The target is a PepSY domain-containing protein from Lichenibacterium.

Target sequence: MTDNGPTSKMFTVFNALRERLSAADLTFAPAAYRDDAMSLVVNEPGEYWEIDVLEDGTVDVEVYVSQGLSDDPAGDIDRLIQRNSDEEPTPPPSERN

Starting minibinder sequence: SKPATPEEKKKLEEAGRELAPEIAREMLKNGVEKASKVTQKIRGREATYFVRPSKNPKVDAYDVFVNIDVGKRAIGINLTIPKKDLQ

A model of the two together, with the target as the first chain:
């Protein structure tokens, strides 16, 4: 049976991180996403940060970054396809003669 | 963008939360696991939605994160929605 007293490494690391985020004047909230971790989530414009503190004090960080809507969807699709192909690129449309 | 007032932030949070299930359904219908979408300006602010399967293996759900630009910072609305509610 695990004892969750004040000397827990997880709680010590979690609280230290919380204090650092607060000192940096960041907007954050506690959360629970993993059954083996306590989380701190940070929202910045276009960014979502998940900071997971595990029971042994290990810290995992995952970051989601928005790239927004494409202003060239067709071009972006062509580039995606090209990155996943060893074949020659499709000729530009202006060569349809 | 201009910093949002506390009243504006409350209205933005309410609107973002209200839209989240429908937007998540559309994102999942298109097979997106992690996505950002600037769907529209909600009261003049850009909103970005992220969707992922829950990291907790004991729940059959998606995590939905709503990120709304309020100027210098963003507000976040973090939801865990059972898969059955996203049909």
């Amino acid at each position: 049976m695990t004892d969750n007293g004040p000397t827990s490494k997880m709680f010590t690391v979690f609280n230290a991180l919380r204090e650092r985020l607060s000192a940096a004047d960041l907007t954050f909230a506690p959360a629970a996403y993993r059954d083996d971790a306590m989380s701190l989530v940070v929202n910045e414009p276009g960014e979502y940060w998940e900071i997971d503190v595990l029971e042994d004090g290990t810290v995992d960080v995952e970051v989601y970054v928005s790239q927004g809507l494409s202003d060239d969807p067709a071009g972006d699709i062509d580039r995606l396809i090209q990155r996943n192909s060893d074949e020659e690129p499709t000729p530009p449309p202006s060569e349809r003669n | 963008s201009k910093p949002a007032t506390p009243e504006e932030k409350k209205k933005l949070e309410e609107a973002g939360r209200e839209l989240a299930p429908e937007i998540a359904r559309e994102m999942l219908k298109n097979g997106v696991e992690k996505a950002s979408k600037v769907t529209q300006k909600i009261r003049g602010r850009e909103a970005t939605y992220f969707v992922r399967p829950s990291k907790n293996p004991k729940v059959d759900a998606y995590d939905v994160f709503v990120n709304i630009d309020v100027g210098k910072r963003a507000i976040g609305i973090n939801l865990t929605i059972p898969k059955k509610d996203l049909q």

All structures and effects on binding described here are computed predictions, with no laboratory measurement behind them.

Trial 1 makes the edit A74K in the starting design, and the modelled interaction gets weaker. The binder's Ala74, on its fourth strand, rests against target Glu44 and Pro45. With lysine there, no reliable bound arrangement emerges. A positive charge beside a glutamate looks attractive, but this spot may lack room for a long side chain. The starting design remains the incumbent, the best design so far.

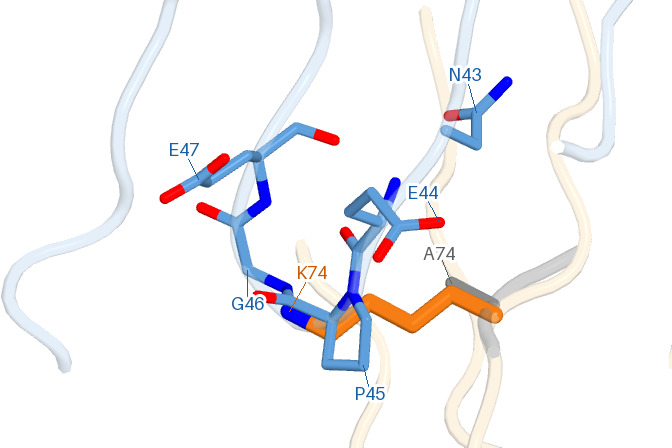
A74K overlaid on the earlier pose near target Glu44 and Pro45, with the old side chain gray, the new one orange and target residues blue. Dashes in these pictures mark polar contacts in a single prediction; only those that persist from model to model count as bonds in the text.

Trial 2 combines N56L and R73E, both in binder loops, and the design is predicted to bind far more tightly. Asn56 made a backbone-to-backbone hydrogen bond with target Tyr33, whereas leucine lies against Tyr33, Arg34 and Asp35. Arg73 had a salt bridge to target Glu44 and a hydrogen bond to the backbone of Asp25, while glutamate only grazes Pro45. Elsewhere, binder Glu46 and Thr48 gain hydrogen bonds to the backbone of target Leu69 and to Ser66, respectively. Broader packing at position 56 may outweigh the lost polar contacts, though neither edit is tested alone. Both enter the new incumbent.

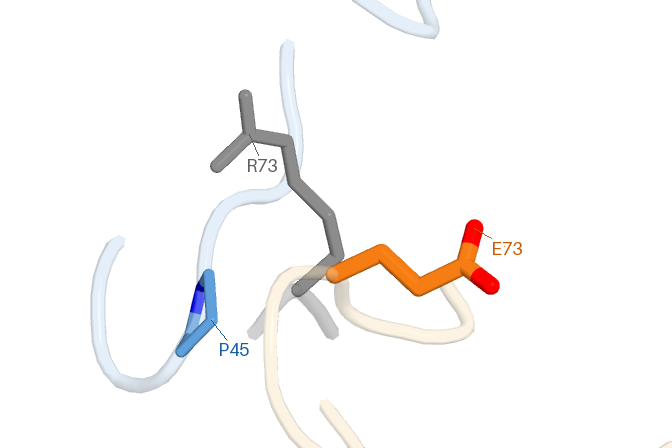
R73E beside target Pro45, with the old binder overlaid on the new pose.

Trial 3 pairs K37R with F50I and weakens the modelled interaction. On the binder's first strand, Lys37 hydrogen-bonds to the backbone of target Val65, a bond that arginine fails to keep. On the second strand, Phe50 spreads across target Tyr48, Tyr64, Val65 and Ser66, but the smaller isoleucine reaches only the tyrosines. Either loss could matter, and new contacts elsewhere apparently do not compensate. The incumbent stands.

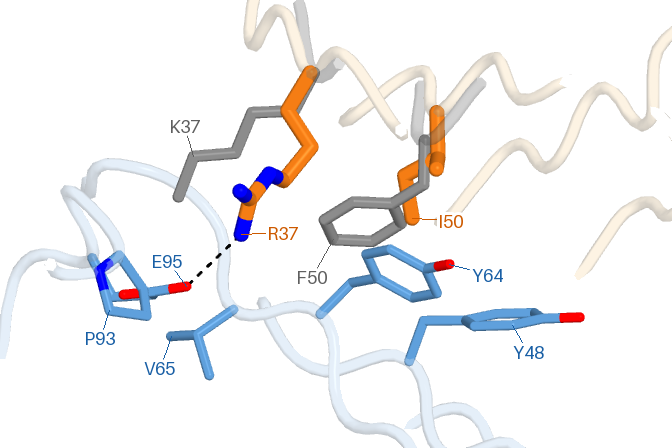
F50I and K37R with target Tyr48, Tyr64 and Val65, the old binder overlaid on the new pose.

In trial 4, F65I and A74H together make predicted binding much weaker. Phe65, on the binder's third strand, sits against target Tyr33 and Tyr48, and Ala74 fits against Asn43, Glu44 and Pro45. The variant cannot be placed on the target with confidence. Losing an aromatic ring and crowding the alanine's site are both plausible causes. Neither edit is kept.

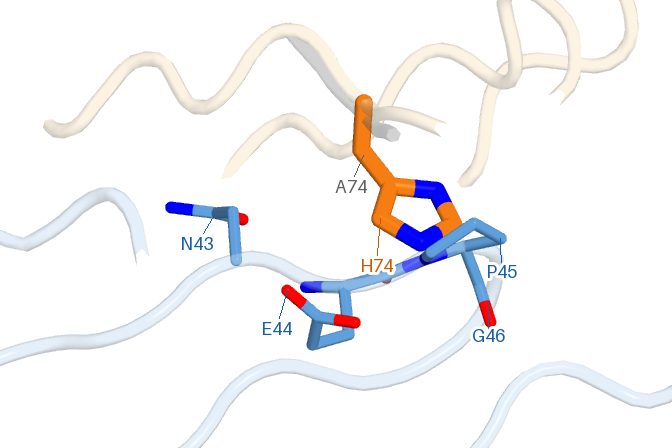
A74H overlaid on the earlier pose near target Asn43, Glu44 and Pro45.

Trial 5 introduces K37D and L56M, and the modelled interaction gets stronger. Aspartate at binder position 37 gives up the hydrogen bond to target Val65 and only brushes Ser66 and Gln67. Met56 covers the same target loop as leucine, Tyr33 through Asp35, perhaps fitting better through its flexibility. Elsewhere, binder Thr39 settles against target Leu69, and binder Arg52 and Phe65 against target Tyr64, while binder Glu46 loses its bond to Leu69. The gain cannot be assigned to either edit, and both are carried forward.

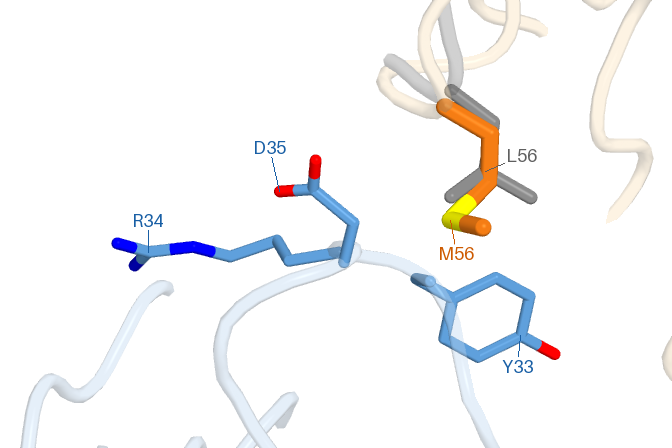
L56M against target Tyr33, Arg34 and Asp35, with the old binder overlaid on the new pose.

Trial 6 tests R52Y alone, which is predicted to bind far more weakly. Arg52, on the binder's second strand, forms salt bridges with target Glu50 and Glu62, and both hydrogen-bonds to and leans on Tyr64. The tyrosine variant has no dependable pose. Arginine's flat, charged tip can serve acids and an aromatic ring at once, whereas tyrosine offers the acids no countercharge, which probably explains the loss. Arg52 stays.

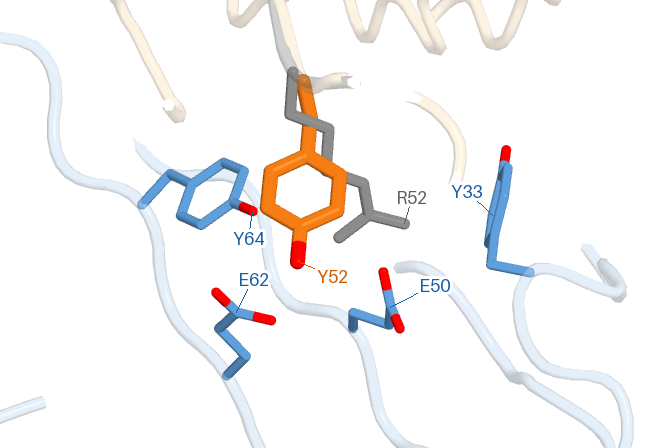
R52Y overlaid on the earlier pose among target Glu50, Glu62 and Tyr64.

The edit in trial 7 is F65E, and the modelled interaction weakens sharply. Binder Phe65 now nestles among target Tyr33, Tyr48 and Tyr64, and with glutamate the complex is no longer convincingly predicted. Burying a carboxylate among these rings would strip it of water and bring it near target Glu50, so the site appears to need a nonpolar occupant. The edit is dropped.

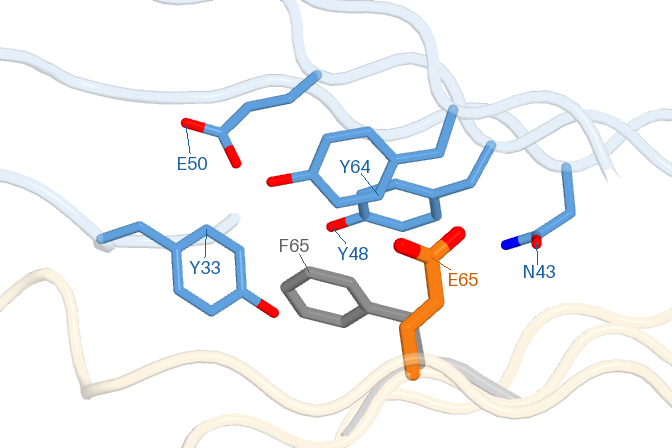
F65E overlaid on the earlier pose near target Tyr33, Tyr48, Glu50 and Tyr64.

With E46L and K55Q, trial 8 is expected to bind much more weakly. Binder Glu46 has only a glancing contact with target Gly68 and Leu69. Lys55, in a binder loop, lies against target Arg34 and joins binder Arg52 in pairing with Glu50 and Glu62. No trustworthy pose remains. Removing the lysine's charge is the likelier cause, although Leu46 may contribute. The incumbent is unchanged.

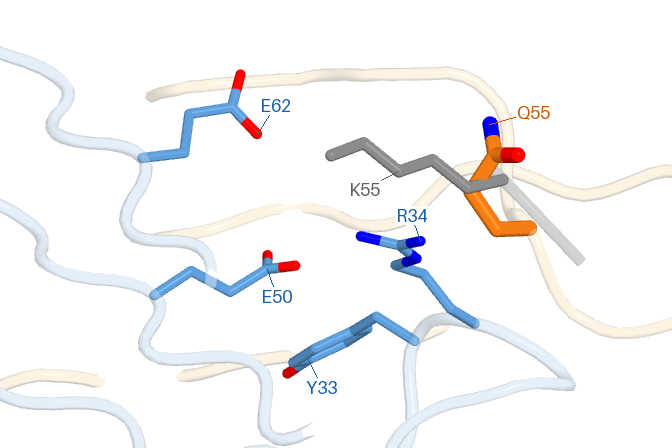
K55Q overlaid on the earlier pose near target Arg34, Glu50 and Glu62.

Trial 9 brings in F50W and F65L, leaving the modelled interaction about as strong as before. Binder Trp50 covers the same target residues as phenylalanine, and Leu65 still reaches target Tyr33, Tyr48 and Tyr64. Small gains and losses occur nearby. Position 65 thus need not be aromatic in this combination, though the larger ring at 50 may be offsetting the smaller leucine. The incumbent keeps its phenylalanines.

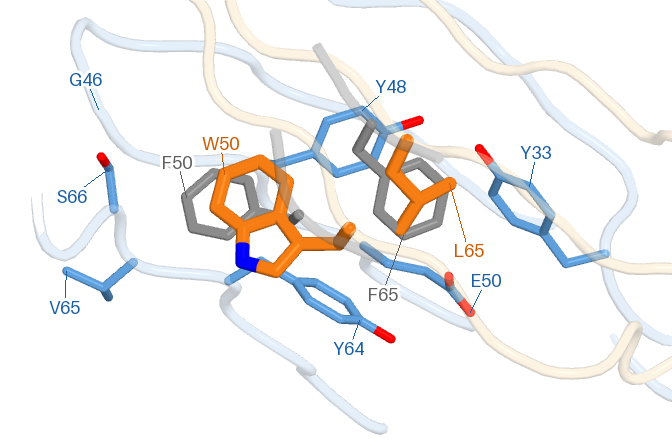
F50W and F65L against target Tyr33, Tyr48, Tyr64, Val65 and Ser66.

Trial 10 makes R52K and A74L, and predicted binding falls a long way. The variant has no credible placement on the target. Lysine keeps the charge that binder Arg52 offers target Glu50 and Glu62, but lacks its reach and flat hydrogen-bonding group. Leucine adds bulk where binder Ala74 meets target Asn43 through Pro45. Since either could be responsible, this does not establish whether lysine can replace arginine. Both edits are discarded.

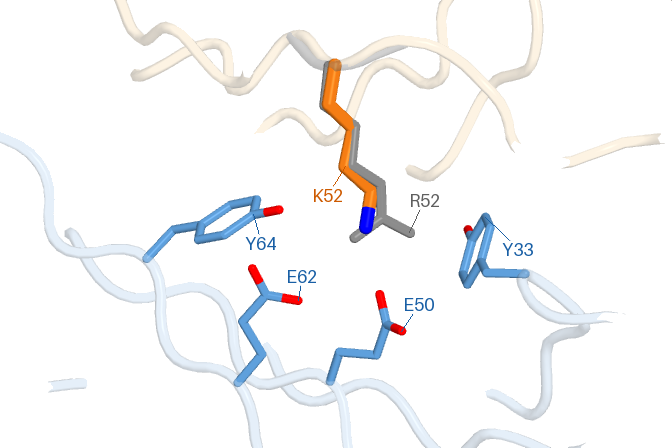
R52K overlaid on the earlier pose beside target Glu50, Glu62 and Tyr64.

E46F and R52G, in trial 11, give a far weaker modelled interaction. Again the pose is uncertain. Glycine removes the whole side chain with which binder Arg52 engages target Glu50, Glu62 and Tyr64, and it tends to destabilize strands. That seems sufficient, but the effect of phenylalanine at the binder's peripheral position 46 cannot be separated out. Neither is adopted.

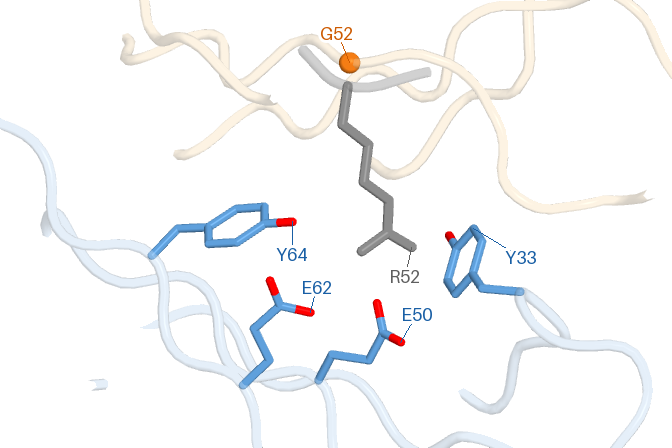
R52G overlaid on the earlier pose near target Glu50, Glu62 and Tyr64.

Trial 12 couples M27L with F65V and is predicted to bind much more weakly. Met27, in the binder's first helix, just reaches target Leu80, and leucine makes no consistent contact. Val65 retains target Tyr48 but loses Tyr33 and Tyr64, while binder Phe50 and Asp63 also lose tyrosine contacts. Valine may be too short to fill the site. Both valine and isoleucine branch close to the backbone, unlike the leucine of trial 9, so shape may matter too, although none of them is tested alone. The incumbent holds.

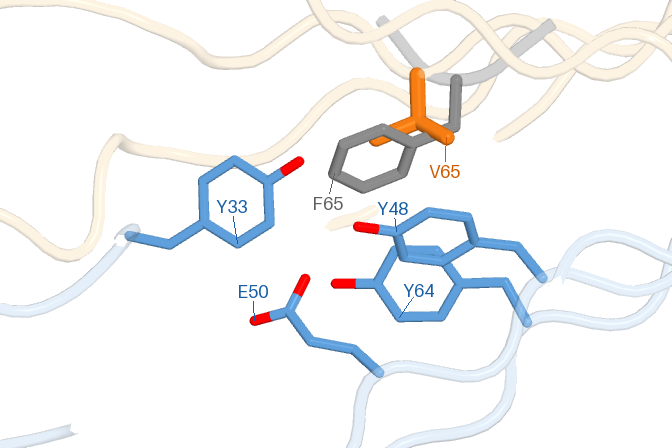
F65V among target Tyr33, Tyr48 and Tyr64.

In trial 13, E73K and A74I greatly weaken the modelled interaction. Binder Glu73 hardly engages the target, whereas lysine gains a salt bridge and a backbone hydrogen bond with target Asp25. Ile74 keeps the alanine's partners and adds target Thr27. Farther away, however, binder Thr48 loses target Ser66 and binder Thr39 loses Leu69. The local gains may come with a shift of the binder that spoils its fit elsewhere. These edits are left behind.

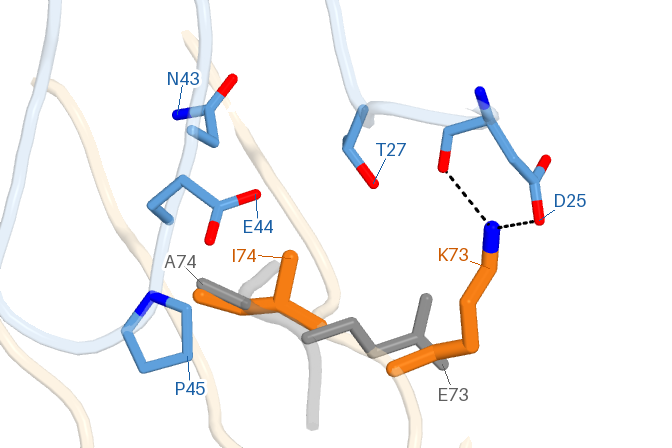
A74I and E73K near target Asp25, Thr27, Asn43, Glu44 and Pro45.

Trial 14 applies N67M and N78T, and the design is expected to bind far more weakly. Asn67, on the binder's third strand, hydrogen-bonds to target Asn43 and to the backbone of Glu44, Gly46 and Glu47. Binder Asn78 only skims the surface around target Tyr33 and Tyr48. The variant yields no reliable complex. Methionine cannot reproduce the amide's hydrogen bonds, making it the main suspect. Both asparagines stay.

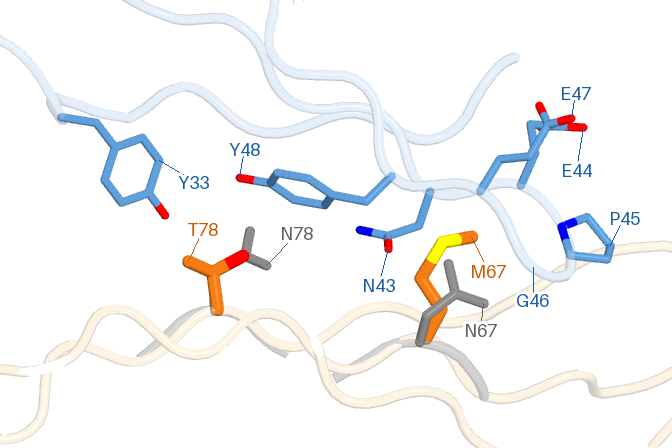
N67M and N78T overlaid on the earlier pose near target Tyr33 and Asn43 through Tyr48.

Trial 15 makes only N67Q, and the modelled interaction becomes much weaker. Binder Gln67 still hydrogen-bonds to target Asn43 and lies against Asn43 and Tyr48, but the bonds to the backbone of Glu44, Gly46 and Glu47 disappear. Binder Ala74 also loses touch with Asn43. Glutamine has the same amide one carbon farther out, so this target turn appears to select for length as well as chemistry. Asn67 is retained.

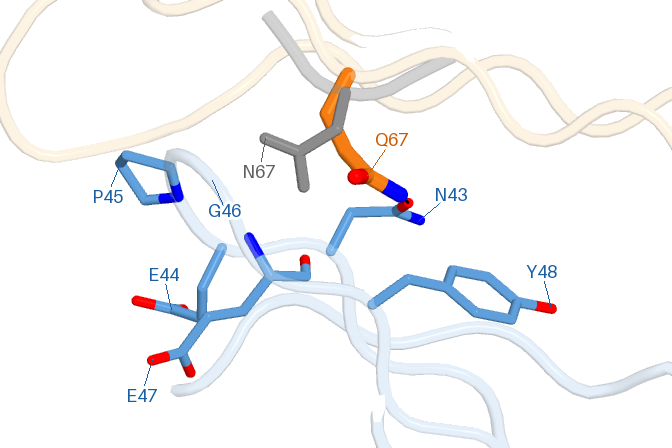
N67Q beside target Asn43, Glu44, Gly46, Glu47 and Tyr48.

For trial 16, the edits are R52V and N78L, and predicted binding is far weaker. No bound arrangement is well supported. Valine at binder position 52 cannot pair with target Glu50 and Glu62, in keeping with the other arginine replacements. Whatever leucine does at the lightly engaged binder position 78 is obscured. The incumbent remains.

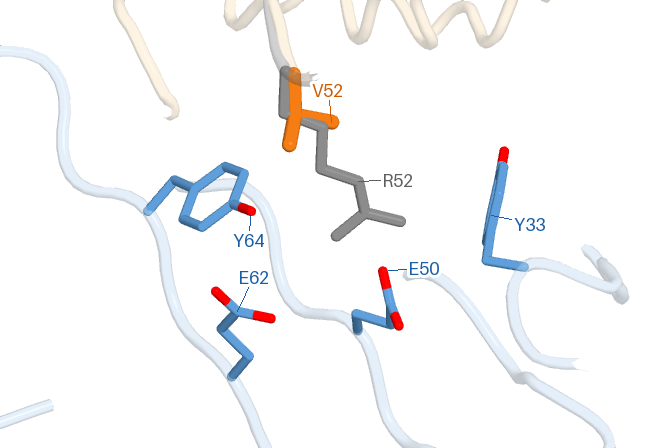
R52V overlaid on the earlier pose near target Glu50, Glu62 and Tyr64.

Trial 17 joins M27I to E33R, and the modelled interaction loses much of its strength. Binder Met27 and Glu33 have only marginal contacts with target Leu80 and Asn84, respectively, and their replacements have no persistent ones. Binder Thr39 also loses its hold on target Ser66, Gly68 and Leu69. The direct contacts do little to explain so large a drop, though an effect on the binder's own packing is possible. Neither edit is kept.

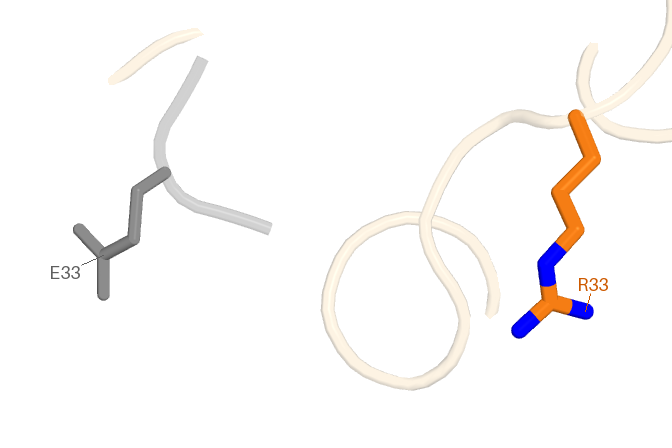
E33R with the old binder overlaid on the new pose and no target residue close enough to draw.

Trial 18 changes one residue, D37Q, and the design is predicted to bind more tightly. Where binder Asp37 merely brushed target Ser66 and Gln67, glutamine packs against them and hydrogen-bonds to the backbone of Val65 and Gln67. Its longer, neutral side chain can both donate and accept hydrogen bonds, which probably suits this exposed backbone better than a short carboxylate does. This variant becomes the incumbent.

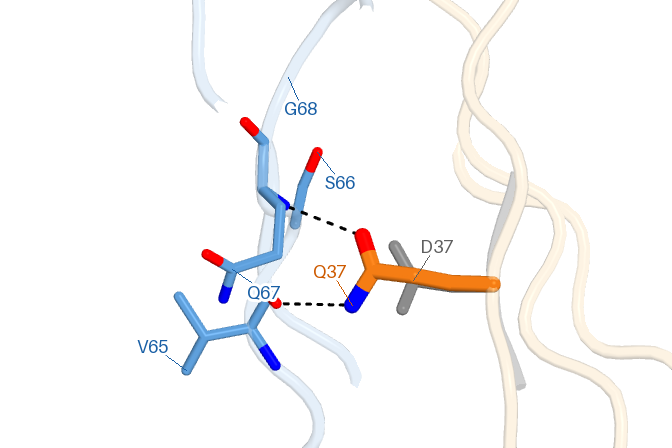
D37Q alongside target Val65, Ser66 and Gln67.

Trial 19 combines M56L and N78R, producing a much weaker modelled interaction. Binder Leu56 touches the same target loop as methionine. Binder Arg78 goes beyond asparagine's faint contacts, hydrogen-bonding to target Tyr33 and resting on Val41 and Tyr48. The contacts alone do not explain the decline. Since an earlier incumbent carried Leu56, suspicion falls more on placing a large charged group against this partly nonpolar surface. The edits are rejected.

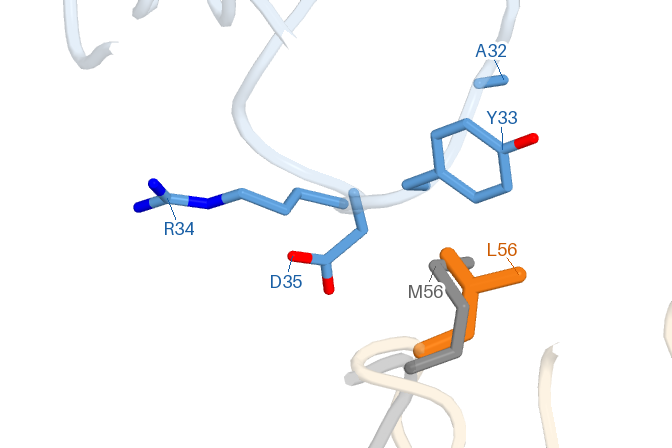
M56L against target Tyr33, Arg34 and Asp35.

The best design overall is the one from trial 18. It differs from the start by K37Q, N56M and R73E, and is predicted to bind far more tightly, with a confidently modelled interface.

Final sequence: SKPATPEEKKKLEEAGRELAPEIAREMLKNGVEKASQVTQKIRGREATYFVRPSKMPKVDAYDVFVNIDVGKEAIGINLTIPKKDLQ

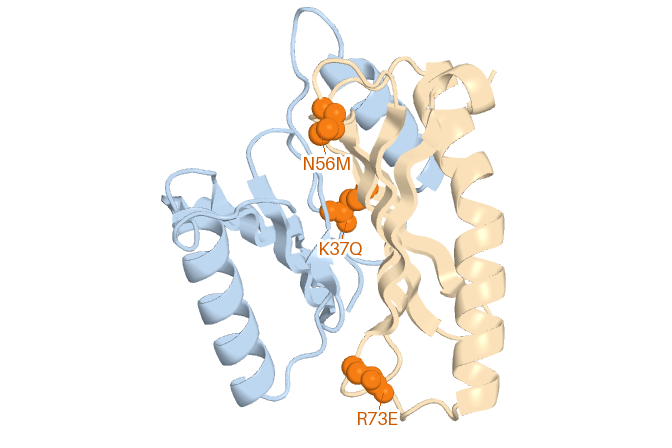
The final complex, with the target pale blue, the binder pale orange and side chains that differ from the start as orange spheres.

For this target, the predictions favor a binder sheet that covers Tyr33, Tyr48 and Tyr64 with large nonpolar side chains. Phenylalanines at binder positions 50 and 65 serve, as does the pair Trp50 and Leu65. Beside them, the target's Glu50 and Glu62 call for positive charge, supplied by binder Arg52 and Lys55, with the clearest evidence for the arginine.

Around this center, the predictions favor side chains of well-matched length. The target's turn from Asn43 to Glu47 suits asparagine at binder position 67 and a small alanine at 74. Its backbone from Val65 to Gln67 suits glutamine at 37, with binder Thr39 and Thr48 holding the neighboring surface. Its loop from Tyr33 to Asp35 accepts methionine or leucine at 56, although their benefit, like that of Glu73, is seen only in combination.

The predictions argue against replacing binder Arg52, lengthening Asn67, enlarging Ala74 or putting an acid at 65. Less certainly, they disfavor valine or isoleucine at 65, isoleucine at 50, loss of charge at 55 and arginine at 78. New local contacts deserve caution, since several variants gain them and are still predicted to bind more weakly.